The target is a TonB-like protein from Altererythrobacter, possibly a single domain of it: MKNSIRKAISAFFVGSLMVVPALSQDIIVEPKRTTVNTFIENVSNDLDDQLRNVRMNSMSLYGGVAQVRFHVDEDGNPTDVWFYKKARDRQVNRIAVNAINRLEGIDLASIGYPEDTVIQANVVIATTRGQGDRLLKKLDRDEQARLAAAQPNDRVVLALMVQR

The starting binder is a nanobody (VHH): EVQLVESGGGLVQPGGSLRLSCAASGSISRFYAMAWYRQAPGKGRELVAGITYFGITYYADSVKGRFTISRDNAKNTLYLQMNSLRPEDTAVYYCAFSSLFNIRNLENGYWGQGTLVTVSS

Here is the predicted structure of the unmutated complex.
Amino acid sequence: MKNSIRKAISAFFVGSLMVVPALSQDIIVEPKRTTVNTFIENVSNDLDDQLRNVRMNSMSLYGGVAQVRFHVDEDGNPTDVWFYKKARDRQVNRIAVNAINRLEGIDLASIGYPEDTVIQANVVIATTRGQGDRLLKKLDRDEQARLAAAQPNDRVVLALMVQR
Amino acid sequence: EVQLVESGGGLVQPGGSLRLSCAASGSISRFYAMAWYRQAPGKGRELVAGITYFGITYYADSVKGRFTISRDNAKNTLYLQMNSLRPEDTAVYYCAFSSLFNIRNLENGYWGQGTLVTVSS
């Protein structure tokens, strides 16, 4: 029996001098915010890779933005995929959904987000650099307006952007 | 791995100007949202200004017309031009960078260590 360990623990409690300066503990706590940003970068990079793997017909591609929302199941797979806003170009919409459905290993629990968190993928497909810049500027305005209108009780939406 | 370093803080008289800078080091990421926050002694941290990759800005009401946020995307560097400074602008100023779109909340982004701005006679 570990009676000597119990005695040492009891004597330690008499001191009660384990108070750590709050400033030091505040600095240490910030790693969680870095973890969320790394999570978004990883999902964005994976989606970018999947976008490159979906075939497209460049002769009929007009380009556009698809805003696609999804949940992530306990196994890290996308579920309940739906459009927040469709692109006019149906090929853009197909490419976005196909790329999202190929994602795997998305771990919301690692960043402490609930299972009903919505991920919004803003998928930009452009035929020229100039078109891409115009699409991104419009998307930027629209998303900032959406975020400014968000209410405190609204469902959590983590929005990311990928461009092909 | 990404580290942000603020500079440009200091002591200035009321009505004076300062220019803050924030540079990222380490692995380079594309940051869509960048912002300045501040925290005065005994107060909570507040958003001062935010800017998107494409230059859409947000300003707190208390600084509109006096502060100008800008960024250099090629250098991953954020700036804050502070004019017509007041004693109530005295705070530690923090930069924050994020891959998320939200320029009104970068709590989950990368943060700098802060630079002190003191406005007093």

Residues are numbered sequentially along each chain, not by an antibody convention. The site spans two helical stretches of the target, one around Asn37 and Glu41 and the other around Asp140 and Gln144, along with a strand bearing Met161 and a loop bearing Tyr113. The nanobody's CDR1 loop reaches Glu41 and Met161, CDR2 lies against the second stretch, and CDR3 touches both stretches.

All structures and binding effects described here come from computation, not from experiment. Each round mutates the baseline, the best design so far, and is compared with it.

Round 1. In CDR2, the binder's Ile56 rests against the target's Asp140, Arg141 and Gln144. What does the aromatic substitution I56F do?

Result: Predicted binding is essentially unchanged, and the baseline stays. Phe56 packs against Gln144 alone, so the ring seems to be tolerated without engaging more of the helix.

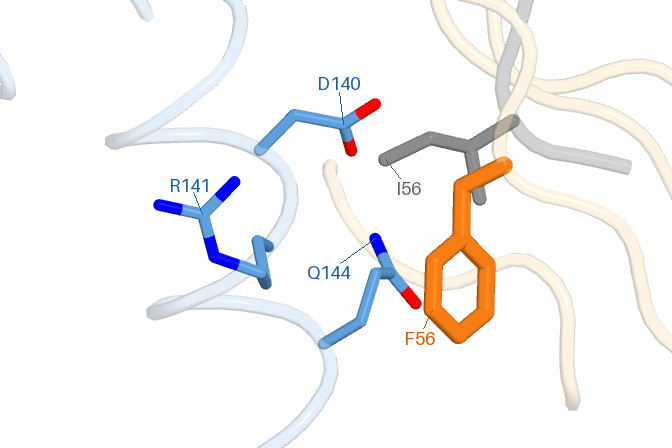
I56F beside the target's Asp140, Arg141 and Gln144, with the old side chain in gray, the new one in orange and target residues in blue. Dashes in these pictures mark polar contacts in a single prediction; the description keeps to bonds found in a majority of the models.

Round 2. The binder's Phe31, in CDR1, has no consistent contact with the target. How does F31I affect the design?

Result: The mutant is predicted to bind more tightly and becomes the baseline. Ile31 only grazes the target's Asn37, but the neighboring binder residue Arg30 now packs against Ser44, hydrogen-bonds to Asn45 and forms a salt bridge with Asp48. Binder Ser29 loses its hydrogen bond to Glu41, and Tyr32 its contact with Met161. The benefit is probably indirect, with the smaller side chain letting CDR1 present its arginine to an acidic part of the helix.

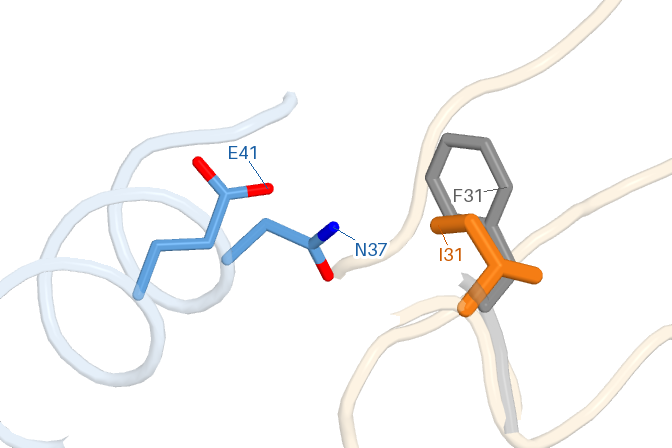
F31I with the target's Asn37 and Glu41.

Round 3. The binder's Asn108, in CDR3, touches the target's Val36 and hydrogen-bonds to Tyr113. What happens when N108L puts a nonpolar side chain of similar size there?

Result: This mutation is expected to reduce affinity and is dropped. Leu108 packs against the target's Phe13, Val36 and Tyr113, but the hydrogen bond is gone and the nanobody shifts position. The added nonpolar contact apparently cannot replace a polar anchor.

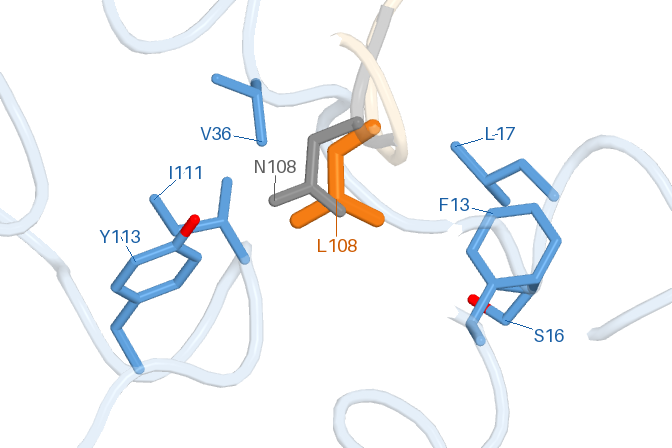
N108L near the target's Phe13, Val36 and Tyr113, with the old binder overlaid on the new pose.

Round 4. In CDR3, the binder's Ser99 sits against the target's Asn37 and Ile40, and its backbone hydrogen-bonds to Asn37. How does S99V fare?

Result: The design ranks worse, so serine stays. Val99 keeps those contacts and also touches Glu41. A branched side chain may be too bulky this close to the helix, and it offers the glutamate no polar partner.

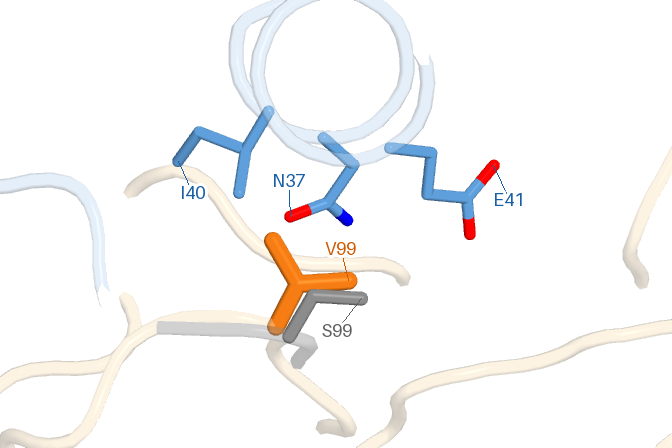
S99V against the target's Asn37, Ile40 and Glu41.

Round 5. Glu107, in the binder's CDR3, makes no lasting target contact in the baseline. What follows from E107Y, which trades its charge for an aromatic ring?

Result: Predicted binding is reduced, and the mutation is set aside. Tyr107 finds no stable partner either. Binder Phe101 loses touch with the target's Leu160, but the contacts offer no clear explanation.

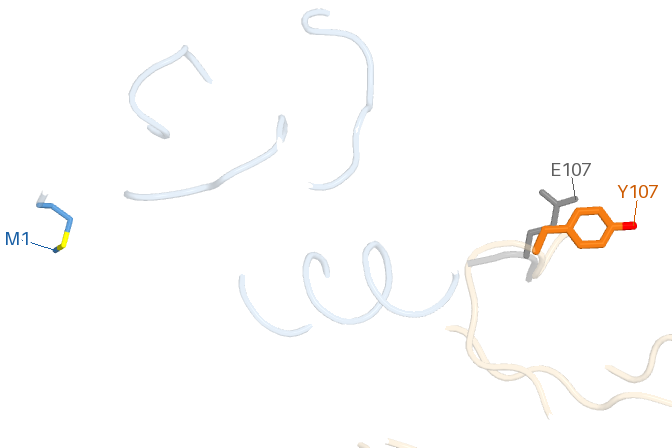
E107Y with the target's Met1.

Round 6. The binder's Gly55, in CDR2, also lacks a regular contact with the target. What is the effect of giving it a side chain with G55I?

Result: The mutant is predicted to bind more weakly and is not kept. Ile55 does not engage the target. Glycine allows backbone angles that isoleucine resists, so the cost may lie in the shape of the loop.

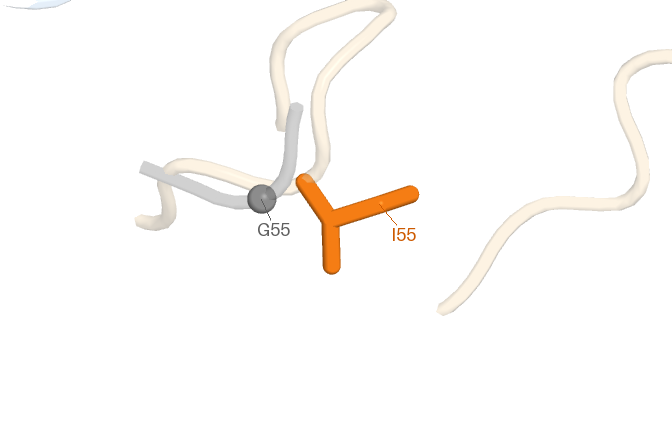
G55I, with no target residue near enough to be drawn.

Round 7. The binder's Ile56 still lies along the target's Asp140, Arg141 and Gln144. What does I56Y, a ring with a hydroxyl, do here?

Result: Predicted binding is about the same, so the baseline stands. Tyr56 packs against Arg141 and Gln144 without a new hydrogen bond, and binder Phe54 loses contact with Lys137. Position 56 seems to accept several large side chains. The contact between binder Phe101 and target Leu160 disappears here, as it does in rounds 3 to 6, so that loss alone is unlikely to explain those outcomes.

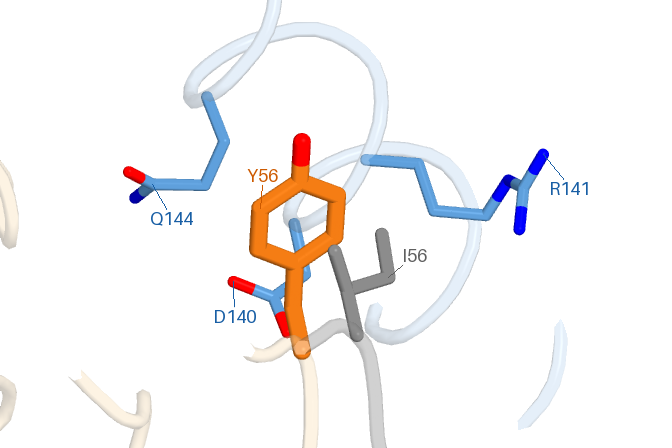
I56Y beside the target's Asp140, Arg141 and Gln144.

Round 8. The binder's Arg104, in CDR3, lies against the target's Ala148. How does the shorter, neutral side chain of R104N compare?

Result: It ranks worse, and arginine is retained. Asn104 merely brushes the target's Leu147 and Ala148. Binder Ser99 gains a hydrogen bond to Glu41, while Phe101 gains contact with Asp140 and trades its backbone hydrogen bond to Gln144 for one to Ala159. Arginine's reach may help seat this part of the loop, though its charge could matter too.

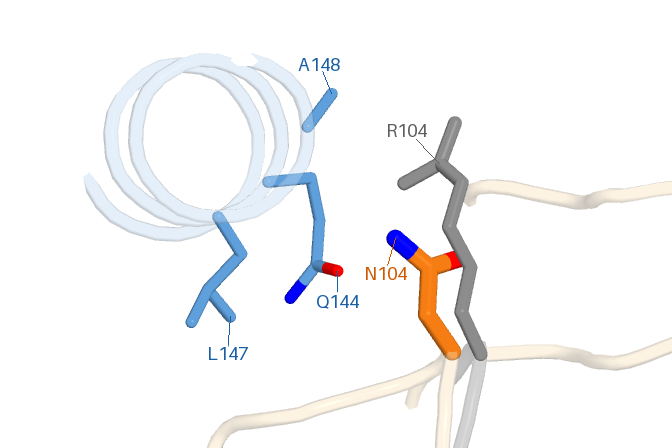
R104N near the target's Gln144, Leu147 and Ala148.

Round 9. The binder's Glu107 remains without a steady partner on the target. What does the small, nonpolar substitution E107V do?

Result: E107V is expected to reduce affinity and is discarded. Valine, like tyrosine, makes no consistent contact, so the interface does not explain the outcome. Both mutations remove a negative charge, which might matter for loop conformation or longer-range attraction.

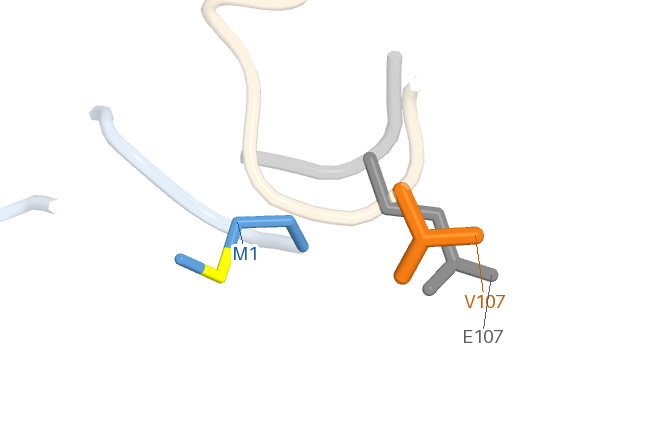
E107V with the target's Met1.

Round 10. In CDR3, the binder's Ile103 packs against the target's Gln144. What happens with I103P?

Result: Predicted binding is greatly reduced, so isoleucine stays. Pro103 still touches Gln144, which suggests a problem in the backbone. Proline restricts rotation and removes an amide hydrogen, and either could disturb a loop that carries much of the interface.

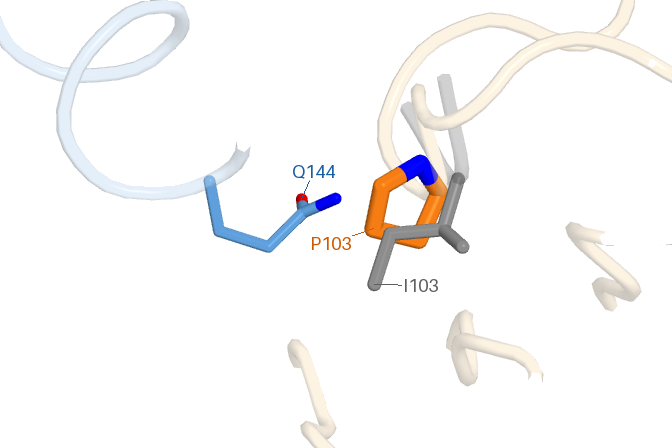
I103P against the target's Gln144.

Round 11. The binder's Phe101, in CDR3, sits among the target's Leu139, Glu143, Leu160 and Met161, with a backbone hydrogen bond to Gln144. How does the smaller side chain of F101L fare?

Result: F101L is expected to enhance affinity and joins F31I in the baseline. Leu101 keeps the hydrogen bond and packs against Glu143, Ala159 and Met161. In CDR1, binder Ser29 regains its hydrogen bond to Glu41 and Tyr32 returns to Met161. Leucine may fit between helix and strand more easily than a rigid ring, letting nearby residues settle.

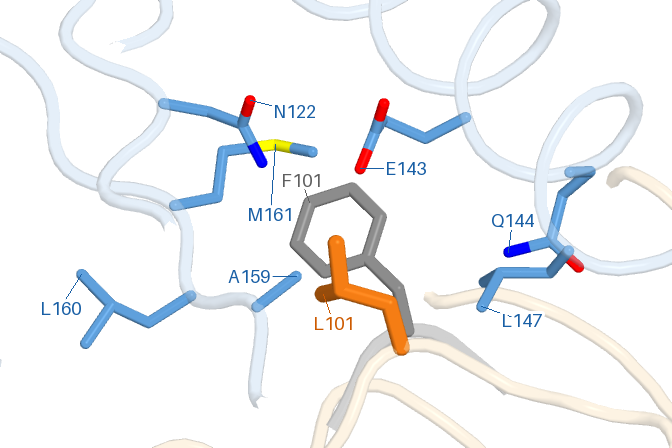
F101L among the target's Glu143, Gln144, Ala159, Leu160 and Met161.

Round 12. The binder's Thr52, in CDR2, hydrogen-bonds to the target's Asp140 and packs against it and Gln144, while Ser98 in CDR3 just reaches Asn37. What do T52D and S98N do together?

Result: The pair ranks far worse and is dropped. No reliable binding arrangement emerges, so there are no new contacts to interpret. An aspartate facing the target's Asp140 would plausibly replace a hydrogen bond with charge repulsion, but S98N could also contribute.

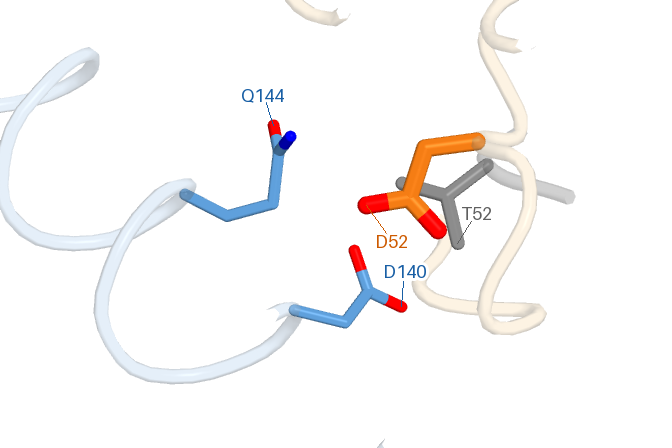
T52D near the target's Asp140 and Gln144, with the variant overlaid on the earlier design's pose.

Round 13. The binder's Leu100, in CDR3, contacts a nonpolar patch formed by the target's Val36, Ile40 and Leu158. What is the effect of shortening it with L100V?

Result: The mutant is predicted to bind more weakly, and leucine remains. Val100 reaches only Ile40, and the nanobody moves on the target. Valine is probably too short to span the patch.

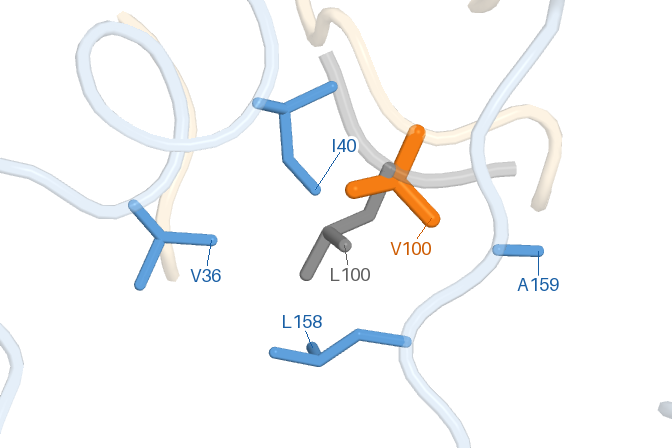
L100V with the target's Val36, Ile40, Leu158 and Ala159.

Round 14. In CDR2, the binder's Phe54 rests on the target's Leu136 and Asp140, and Ile56 on Asp140, Arg141 and Gln144. How does the combination of F54Y and I56F compare?

Result: Predicted binding is improved, and both mutations enter the baseline. Tyr54 keeps the old contacts and extends to Met161. Phe56 packs against Arg141 and Gln144, and its backbone hydrogen-bonds to Asp140, while binder Leu100 loses contact with Leu158. CDR2 seems to fit the helix more closely. I56F alone is neutral in round 1, but that baseline differs and F54Y is never tested alone, so the credit belongs to the pair.

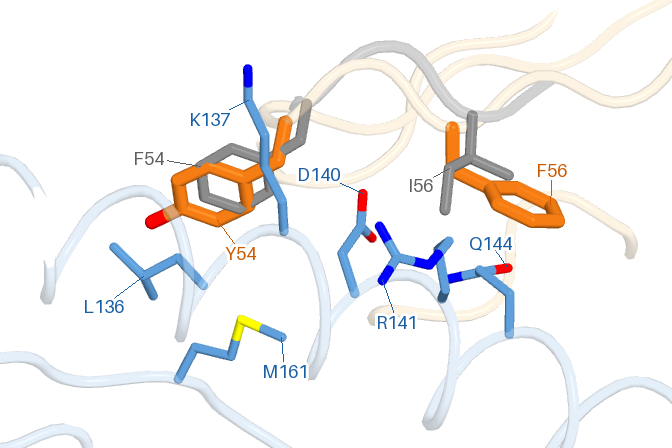
F54Y and I56F along the target's Leu136, Asp140, Arg141, Gln144 and Met161.

Round 15. The binder's Ser99 still contacts the target's Asn37 and Ile40, with its backbone bonded to Asn37. What does S99H, a larger polar side chain, do?

Result: S99H is expected to reduce affinity sharply and is not carried forward. His99 hydrogen-bonds to Glu41, but the backbone bond to Asn37 is lost and the nanobody shifts. Although binder Tyr54 gains contact with Lys137, Arg30 leaves Glu41, Tyr32 loses a hydrogen bond to Asp140, and Leu100 leaves Val36. As with valine, crowding is the likely cause.

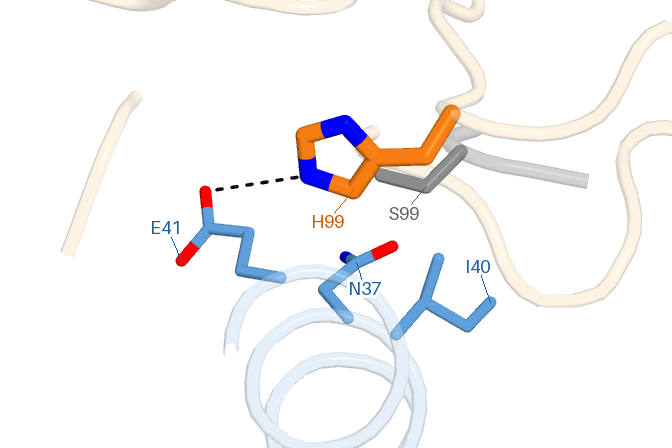
S99H against the target's Asn37, Ile40 and Glu41.

Round 16. The binder's Ser99 packs against the target's Asn37 and Ile40, and its Asn108 hydrogen-bonds to Tyr113. Both also bond to Asn37 through their backbones. What happens with S99N and N108G together?

Result: The design ranks worse, and the baseline holds. Both backbone bonds survive, and Asn99 adds a hydrogen bond to the backbone of Asn37. Binder Tyr32 gains one to Gln144 and Ser98 one to Asn37, but Gly108 cannot reach Tyr113. Extra bulk at 99 and the missing anchor at 108 both fit earlier rounds, though their effects cannot be separated here.

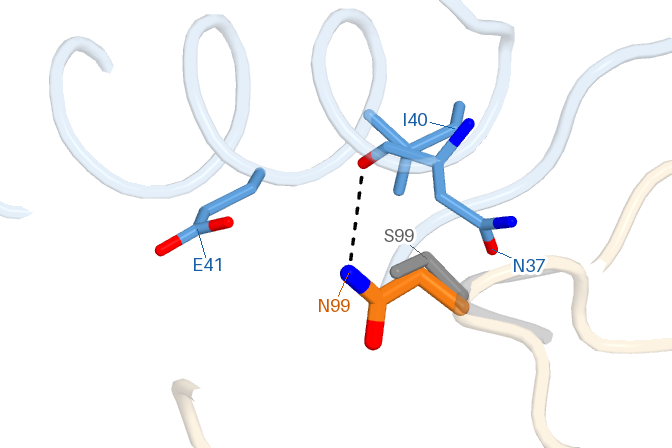
S99N with the target's Asn37, Ile40 and Glu41.

The best design comes from round 14 and carries F31I, F54Y, I56F and F101L. It ranks far better than the starting nanobody, and its interface is predicted with confidence.

Its sequence is: EVQLVESGGGLVQPGGSLRLSCAASGSISRIYAMAWYRQAPGKGRELVAGITYYGFTYYADSVKGRFTISRDNAKNTLYLQMNSLRPEDTAVYYCAFSSLLNIRNLENGYWGQGTLVTVSS

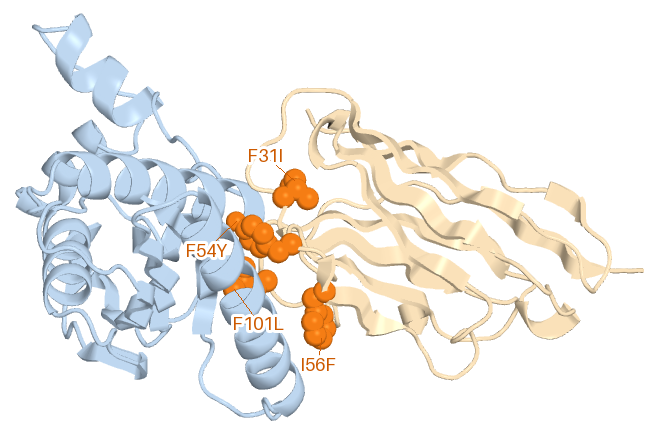
The final complex, with the target in pale blue, the binder in pale orange and side chains that differ from the start as orange spheres.

Along the target's first helical stretch, the predictions favor a small serine at binder position 99, its backbone bonded to Asn37, and a leucine at 100 long enough to cover Val36 and Ile40. In CDR1, they favor isoleucine over phenylalanine at 31, with Arg30 reaching Asn45 and Asp48 and Ser29 meeting Glu41. Asparagine at 108 supplies a polar partner for the target's Tyr113.

Along the second stretch, the favored design offers the target's Asp140 hydrogen bonds from Tyr32, Thr52 and the backbone of residue 56, and pairs Tyr54 with Phe56 against the helix. Leucine is preferred to phenylalanine at binder position 101, between Glu143 and the Met161 strand, with Ile103 on Gln144 and a long Arg104 on Ala148.

The predictions argue against enlarging binder position 99, shortening 100 or 104, placing proline at 103, giving up the hydrogen bond at 108 and, less certainly, putting an acid opposite the target's Asp140. They also favor keeping the binder's Gly55 and Glu107, even though neither makes steady contact with the target.